# Mutating a nanobody against ribosomal protein S30P

The target is SSU ribosomal protein S30P / sigma 54 modulation protein, from Gammaproteobacteria.

Target sequence: MIIDITSKSIDITPTIRERIENRFAKLEKPQIPLIKPQVIITREKQDYKVEAKIGVPNGQLFASEQHEDLYAAINGLGHKLERQLRRHHTKPITERVDSSLDVNQSASSNL

Starting nanobody, numbered sequentially rather than by an antibody scheme: QVQLQESGGGLVQPGGSLRLSCAASGFTFSDYSMRWYRQAPGEEREFVAFILRDGSDTNYADSVKGRFTISRDNGKNTLYLQMNSLKPEDTAVYFCVAIDEEGNKSWGQGTQVTVSS

Co-folded model of the target and the binder:
Amino acid sequence: MIIDITSKSIDITPTIRERIENRFAKLEKPQIPLIKPQVIITREKQDYKVEAKIGVPNGQLFASEQHEDLYAAINGLGHKLERQLRRHHTKPITERVDSSLDVNQSASSNL
Amino acid sequence: QVQLQESGGGLVQPGGSLRLSCAASGFTFSDYSMRWYRQAPGEEREFVAFILRDGSDTNYADSVKGRFTISRDNGKNTLYLQMNSLKPEDTAVYFCVAIDEEGNKSWGQGTQVTVSS
Repeated sequence: MIIDITSKSIDITPTIRERIENRFAKLEKPQIPLIKPQVIITREKQDYKVEAKIGVPNGQLFASEQHEDLYAAINGLGHKLERQLRRHHTKPITERVDSSLDVNQSASSNL
Repeated sequence: QVQLQESGGGLVQPGGSLRLSCAASGFTFSDYSMRWYRQAPGEEREFVAFILRDGSDTNYADSVKGRFTISRDNGKNTLYLQMNSLKPEDTAVYFCVAIDEEGNKSWGQGTQVTVSS
């Protein structure tokens, strides 16, 4: 997986890159490809802020995490992205037996 | 499980130097980011310095920048704090802290540093 990892505040070492890549690999599923994932790392005073922007089928994810330890921030970011992926991976509307209520079920599919 | 033992504290004159050590055991030291905190009597614990698990980034409280240097030797499972140009206001108990990737902190018992003429 190719991840665009940038920071104006710290050097992105091979160790940091590998940790982000390994964490994002755990998000990857056959049915949920990650499209052009981007990560920005900022050191703000004594904390690290990590931000992610990821394309997915039918949408895009944004998440942010801040922690005094960079690796804890990366781990927390991964948990937030997992949660958002589950929300975006909703089942299709499978049946419209309640047609009076059913017409509006398609709205969730367009988002 | 996590064991952290500080050493190297003592009495020193203003302008002097000390080197603190923190020996780590019971965990994989190289998987942890490390910090030094300090606490003066009647005060809250105060951040002093931080170092990432691979040593690639460090950070310091403004009050110690340019005087203190945090370092680690992952081969010896040891964290260090080199303290130069010591001032009376640096008098405190200094604590070694390990941070796991869940953000949990494990604290050492502390070592006393006293800067007095």

All structures and outcomes here are computed predictions, not measurements.

## Round 1

Q: Arg53, in the binder's CDR2 loop, rests against target Tyr71. What does R53L do?

A: It is predicted to be tolerated, with little overall change, so the starting sequence remains the working design. Leu53 still lies against Tyr71, suggesting that this contact needs no charge. Target Arg19 switches its salt bridge from binder Glu101 to Asp31, while binder Arg35 and Thr58 gain hydrogen bonds.

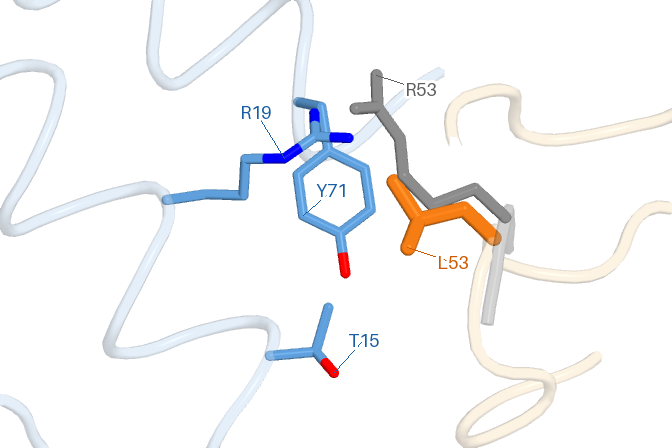
R53L near target Thr15, Arg19 and Tyr71, with the old side chain gray, the new one orange and target residues blue. Each close-up shows one of several predicted models, with close polar atoms joined by dashes; the description keeps to bonds found in a majority of the models.

## Round 2

Q: Binder Leu52 in CDR2 contacts target Tyr48, Leu70 and Tyr71. Binder Ser56 grazes target Thr13 and Ile16, and CDR3's Gly103 skims target His67 and Ala72. How does L52F+S56T+G103N fare?

A: The combination is predicted to be severely damaging and is dropped. No reliable binding arrangement emerges. Every replacement is larger, so crowding is plausible, but this round cannot separate the mutations.

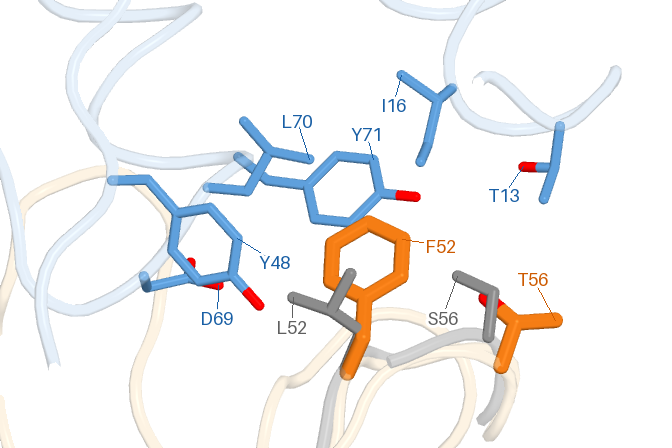
L52F and S56T overlaid on the earlier pose, near target Thr13, Ile16, Tyr48, Leu70 and Tyr71.

## Round 3

Q: Arg35 in CDR1 lies against target Glu68, forming a salt bridge and a hydrogen bond to its backbone. What follows from R35K?

A: This mutation is predicted to be advantageous and enters the working design. Lys35 keeps the packing and salt bridge without the backbone bond, and the backbone of binder Thr58 gains a hydrogen bond to target Arg43. The slimmer lysine may supply the same charge with an easier fit.

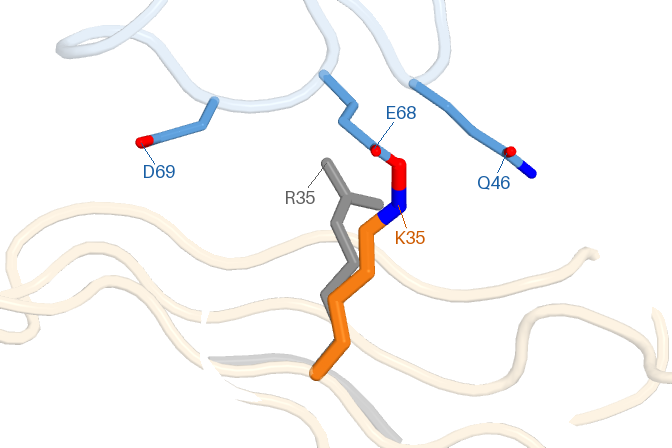
R35K beside target Gln46, Glu68 and Asp69.

## Round 4

Q: Binder Lys35 pairs with target Glu68, binder Leu52 sits against target Tyr48, Leu70 and Tyr71, and CDR3's Glu102 hydrogen-bonds to target Asn75. What about K35V+L52Y+E102H?

A: Together they are predicted to be highly damaging, and none is kept. The nanobody docks differently, with its Tyr52 against target Ile40, Glu51, Lys53 and Phe62, its His102 against target Lys80, and its Val35 lacking a steady partner. Losing a charge pair while enlarging position 52 may undermine the original fit.

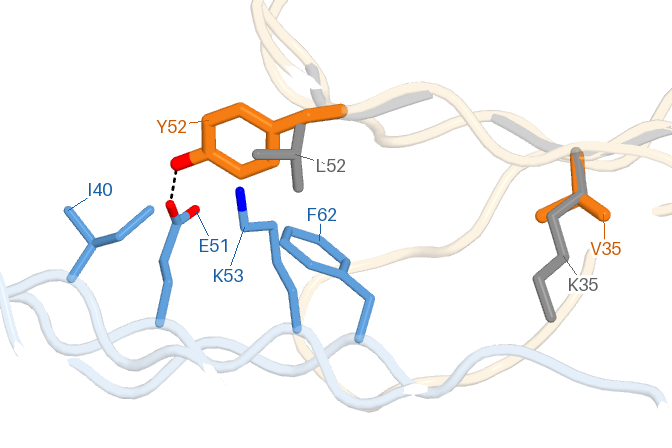
L52Y and K35V, with the old binder overlaid on the new pose and target Ile40, Glu51, Lys53 and Phe62 drawn.

## Round 5

Q: Asn59 in CDR2 touches target Arg43 and hydrogen-bonds to it. How does N59P compare?

A: Proline is predicted to be advantageous and joins Lys35 in the working design. It still contacts Arg43, although the hydrogen bonds from binder positions 58 and 59 to that residue disappear. The contacts do not explain the gain; proline may stiffen the backbone in a useful shape.

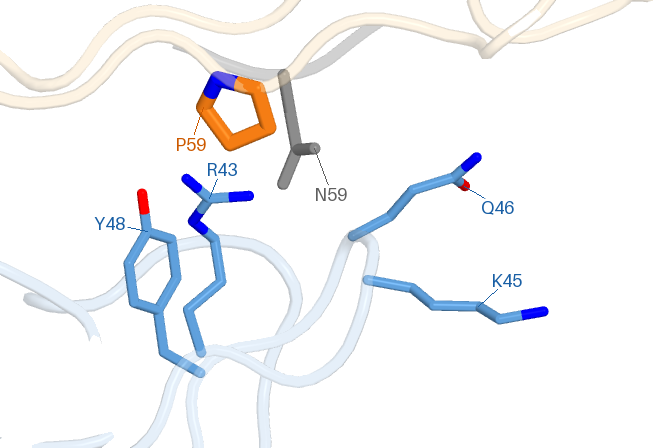
N59P near target Arg43, Lys45, Gln46 and Tyr48.

## Round 6

Q: Glu101 in CDR3 forms a salt bridge with target Arg19, and its backbone hydrogen-bonds to target Asn75. What happens with E101Y?

A: The change is predicted to be damaging, so Glu101 stays. Tyr101 preserves the backbone bond but loses the salt bridge, and binder Arg53 now sits close to target Arg19. Removing the acid may leave these positive charges repelling each other.

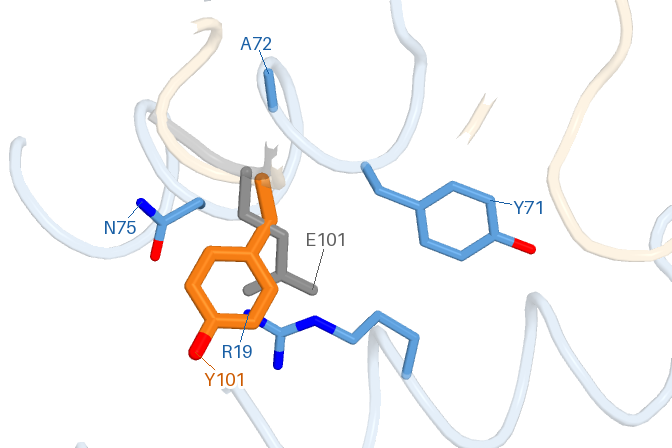
E101Y among target Arg19, Tyr71, Ala72 and Asn75.

## Round 7

Q: Binder Lys35 bridges to target Glu68, binder Leu52 meets the target's patch around Leu70, and CDR3's Asp100 lightly brushes target Asp69 and Ala72. What is the effect of K35Y+L52I+D100N?

A: The set is predicted to be strongly damaging and is discarded. The binder cannot be placed with confidence. Loss of lysine's charge, altered branching at position 52 or a disturbed CDR3 could each contribute.

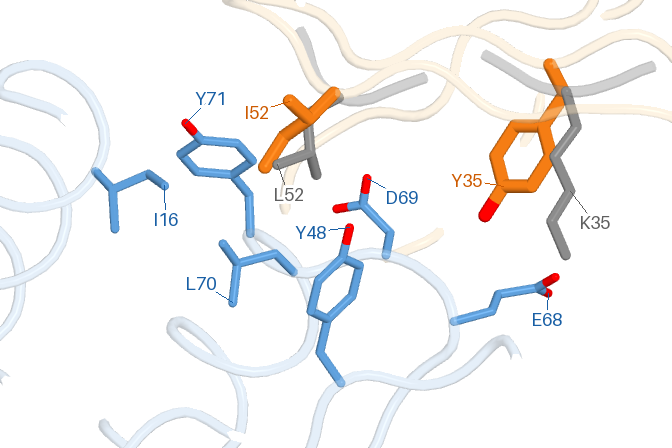
L52I and K35Y with target Tyr48, Glu68, Asp69, Leu70 and Tyr71.

## Round 8

Q: Binder Arg53 leans on target Tyr71, CDR2's Gly55 has no consistent target contact, and binder Glu101 engages target Arg19 and Asn75. Where does R53G+G55A+E101V lead?

A: This trio is predicted to be advantageous, and all three mutations carry forward. The Gly53 backbone hydrogen-bonds to Tyr71, Val101 adds packing to its backbone bond with Asn75, and Ala55 has no steady partner. The backbone of binder Asp31 gains a hydrogen bond to Arg19, while binder Leu52 loses touch with target Tyr48.

Removing Arg53 along with Glu101 may avoid the repulsion suspected in round 6, though no single mutation can take the credit.

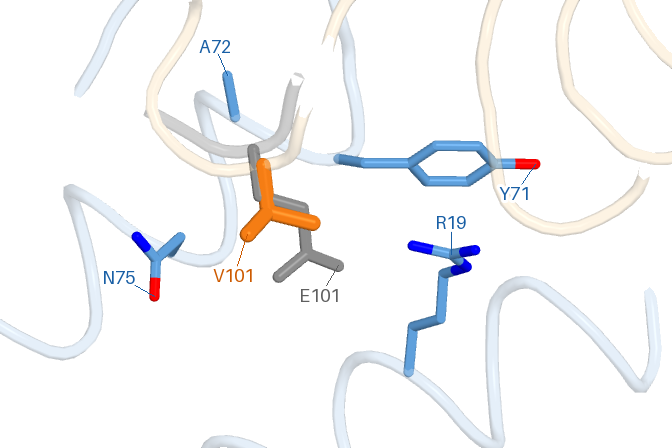
E101V beside target Arg19, Tyr71, Ala72 and Asn75.

## Round 9

Q: CDR1's Tyr32 just reaches target Tyr71, and binder Val101 contacts target Asn75. CDR2's Asp57 nestles among target Ile10, Arg43 and Tyr48, with a salt bridge to the arginine and a hydrogen bond to the tyrosine. How does Y32W+D57W+V101F perform?

A: It is predicted to be very damaging, leaving the working design unchanged. No dependable pose is found. Tryptophan cannot reproduce Asp57's charge pairing, and the bulkier aromatic side chains may also crowd the interface.

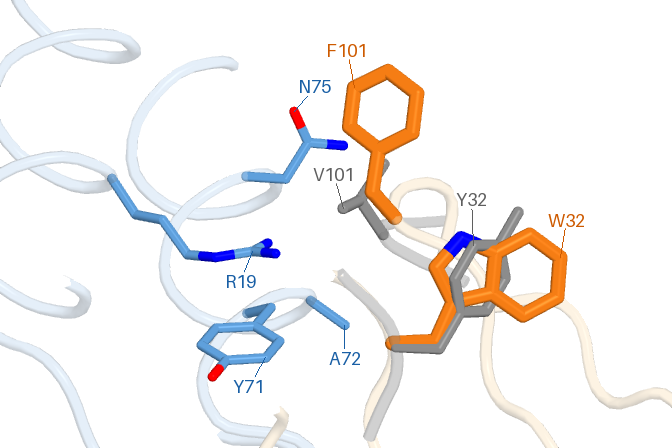
V101F and Y32W overlaid on the earlier pose, near target Arg19, Tyr71, Ala72 and Asn75.

## Round 10

Q: What if D57S alone replaces the binder aspartate that contacts target Ile10, Arg43 and Tyr48?

A: Serine is predicted to be severely damaging, and Asp57 is retained. The binder's placement is again uncertain. Since a small replacement fares badly by itself, the likely need is for aspartate's charge and hydrogen-bonding reach.

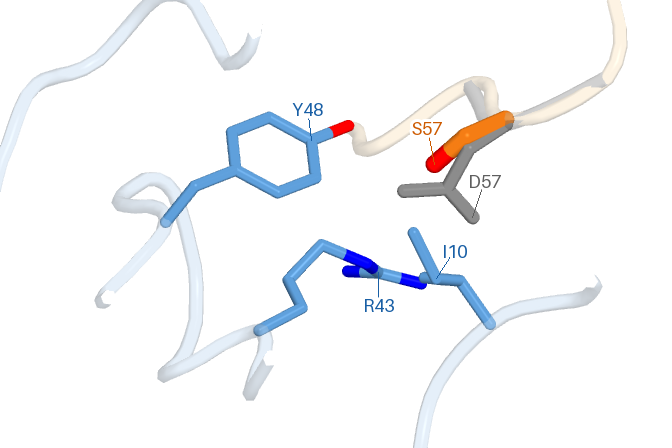
D57S superimposed on the earlier pose, with target Ile10, Arg43 and Tyr48.

## Round 11

Q: Ser56 in CDR2 makes only glancing contact with target Thr13 and Ile16. What does S56T do on its own?

A: The added methyl group is predicted to be highly damaging and is not adopted. Thr56 does rest against Thr13, so the contacts offer no clear explanation. A branched side chain may strain this part of the loop, which could also have contributed in round 2.

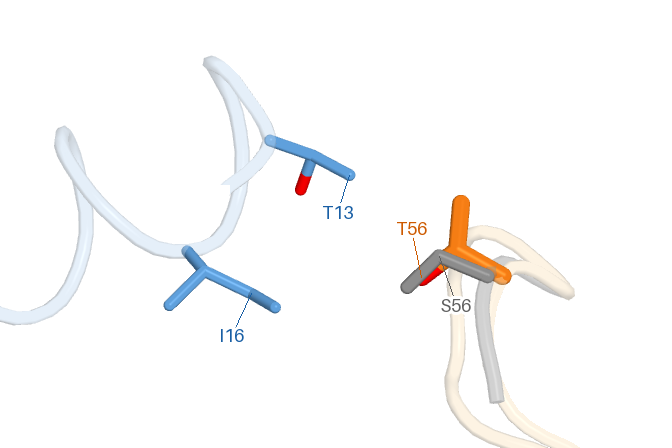
S56T next to target Thr13 and Ile16.

## Round 12

Q: How does S56K fare at the same binder serine, on the edge of target Thr13 and Ile16?

A: Lysine is also predicted to be strongly damaging, so Ser56 remains. No convincing complex is modelled. Together with the threonine result, this suggests that the position has little room for anything larger than serine.

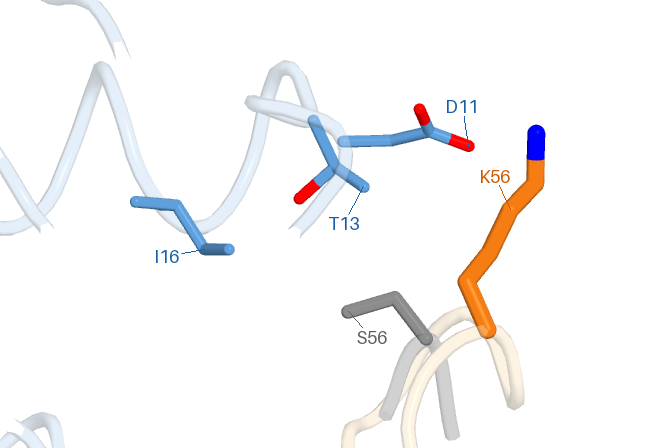
S56K near target Asp11, Thr13 and Ile16.

## Round 13

Q: Binder Asp100 has only marginal contact with target Asp69 and Ala72. What comes of D100I?

A: The mutation is predicted to be very damaging and is set aside. Ile100 finds no steady partner, and neighbouring Val101 loses its backbone hydrogen bond to target Asn75. Aspartate may help hold CDR3 in the shape that presents this bond.

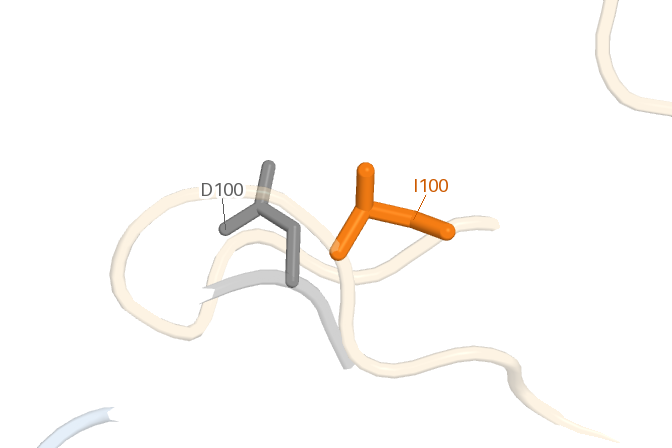
D100I in the binder, with no target residue near enough to draw.

## Round 14

Q: Ser33 in CDR1 hydrogen-bonds to target Asp69. What is the result of S33D?

A: An acid here is predicted to be severely damaging, and the working design keeps serine. The model settles on no trustworthy pose. Aspartate probably replaces a hydrogen-bond donor with a negative charge that repels Asp69.

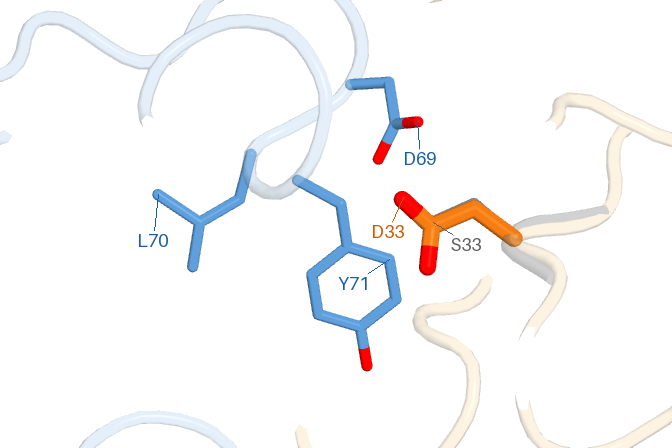
S33D overlaid on the earlier pose, beside target Asp69, Leu70 and Tyr71.

## Round 15

Q: Binder Val101 meets target Asn75 through both packing and a backbone hydrogen bond. How does V101N compare?

A: Asparagine is predicted to be tolerated, performing about equally, so Val101 stays. Asn101 keeps the backbone bond and exchanges the packing for a hydrogen bond to target Arg19. The gain and loss may roughly cancel.

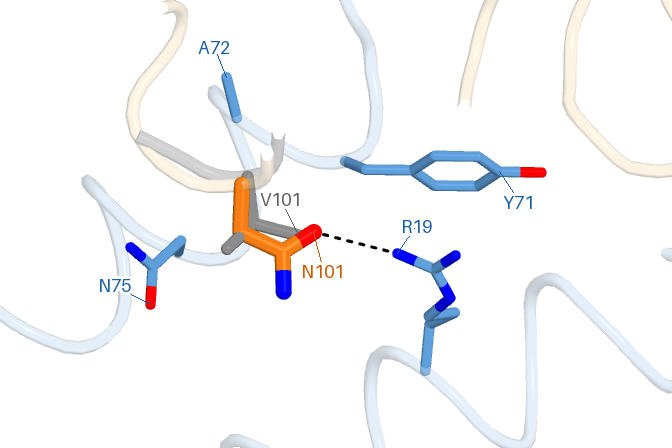
V101N with target Arg19, Tyr71, Ala72 and Asn75.

## Round 16

Q: Binder Leu52 now sits against target Leu70 and Tyr71. What does L52Q bring?

A: It is predicted to be highly damaging and is rejected. The nanobody adopts another pose, with Gln52 against target His79. A polar amide probably suits the original hydrophobic patch poorly, suggesting that leucine helps anchor the binder there.

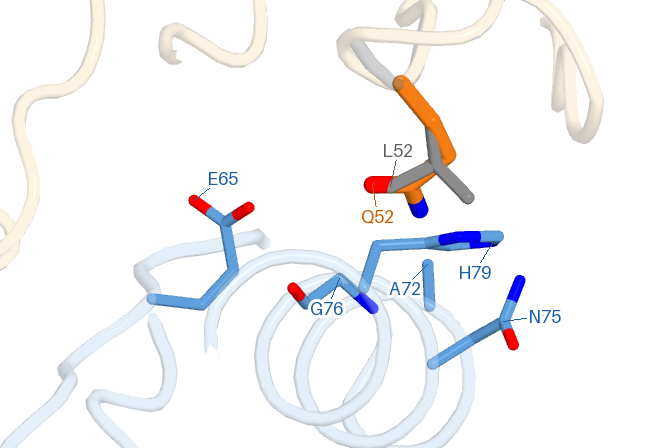
L52Q, with the old binder overlaid on the new pose, near target Glu65, Asn75 and His79.

## Round 17

Q: Binder Tyr32 grazes target Tyr71, and binder Leu52 contacts target Leu70 and Tyr71. CDR2's Asp54 hydrogen-bonds to target Thr13 and touches Thr15. What happens with Y32F+L52F+D54S?

A: These mutations are predicted to be strongly damaging as a group, and none carries forward. In a changed pose, Phe52 meets target Ile40, Glu51, Ala52 and Lys53, Ser54 hydrogen-bonds to target Glu51, and Phe32 has no lasting contact. Disrupting CDR2's fit is a plausible cause, although the individual effects are unresolved.

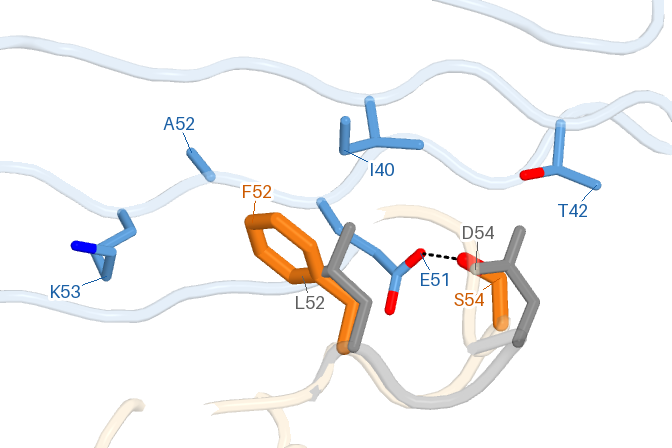
L52F and D54S, with the old binder overlaid on the new pose, near target Ile40, Glu51, Ala52 and Lys53.

## Round 18

Q: Asp31 in CDR1 holds target Arg19 through a salt bridge and a backbone hydrogen bond. What is the effect of D31G?

A: Glycine is predicted to be tolerated, making no clear difference, and the working design keeps Asp31. The backbone bond survives while the salt bridge goes, so that charge pair seems to contribute little.

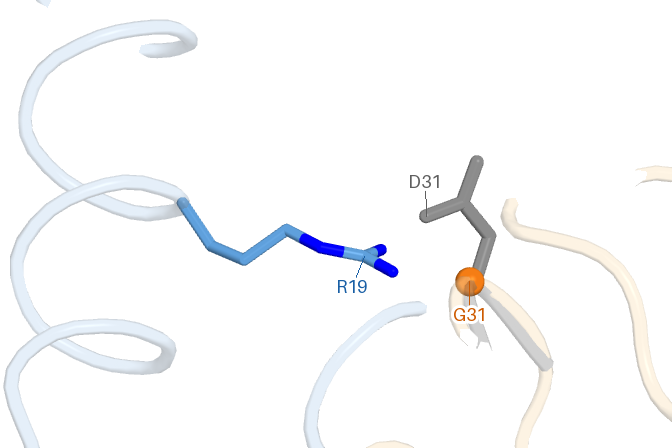
D31G beside target Arg19.

## Round 19

Q: Binder Val101 rests on target Asn75 and bonds to it through the backbone. How does V101D fare?

A: Aspartate is predicted to be very damaging and is not kept. No reliable pose results, leaving no contacts to explain why. Similarly sized asparagine is tolerated, and glutamate pairs with target Arg19 in earlier designs, so the shorter acid may hold its charge in an unfavorable spot.

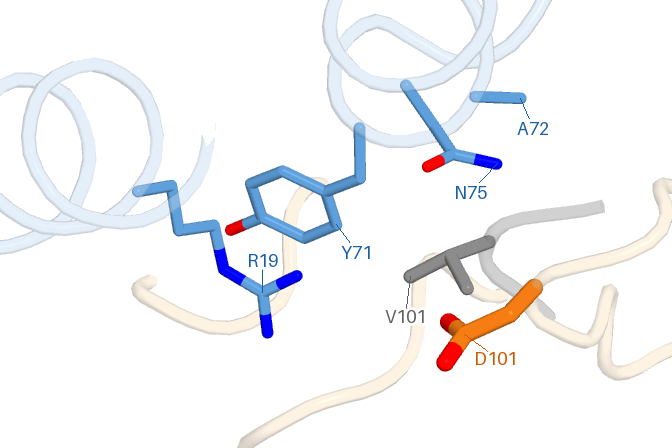
V101D superimposed on the earlier pose, near target Arg19, Tyr71, Ala72 and Asn75.

## The final design and what this target wants

The best design is the one from round 8, carrying R35K+R53G+G55A+N59P+E101V. It is predicted to be far better than the start, and its interface is modelled with confidence.

Final sequence: QVQLQESGGGLVQPGGSLRLSCAASGFTFSDYSMKWYRQAPGEEREFVAFILGDASDTPYADSVKGRFTISRDNGKNTLYLQMNSLKPEDTAVYFCVAIDVEGNKSWGQGTQVTVSS

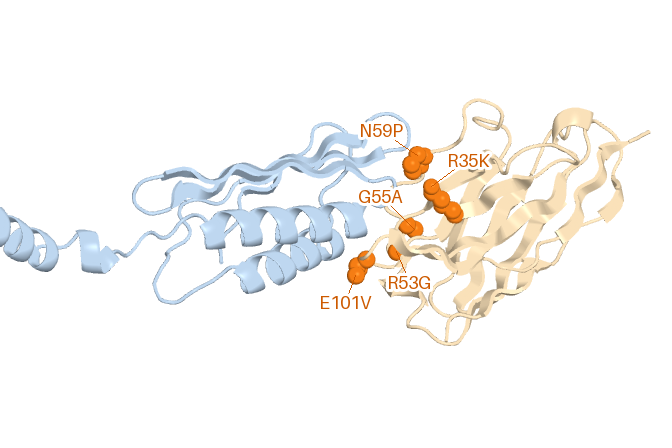
The whole final complex, with the target pale blue, the binder pale orange and side chains that differ from the start as orange spheres.

In CDR2, the predictions favor Leu52 against target Leu70 and Tyr71, Asp57 paired with target Arg43 and Tyr48, a small serine at 56, and Pro59 beside target Arg43. Binder Phe47, Phe50 and Asp54 add contacts, but their importance is not individually tested.

Facing the target's acidic Glu68 and Asp69, the favored binder offers positive charge and a hydrogen-bond donor. Lysine is preferred to arginine at 35, Lys105 also pairs with Glu68, and Ser33 bonds to Asp69.

Around target Arg19, Tyr71 and Asn75, binder positions 31, 53 and 101 hydrogen-bond through their backbones and allow more variety. With Gly53 and Ala55 present, either valine or asparagine suits 101. Binder Asp100 appears worth keeping despite its faint contact.

The predictions argue against aspartate at binder positions 33 or 101, glutamine at 52, larger side chains at 56, isoleucine at 100 and removal of the acid at 57. Aromatic residues or isoleucine at 52, and uncharged residues at 35, also look risky, though they appear only in combinations.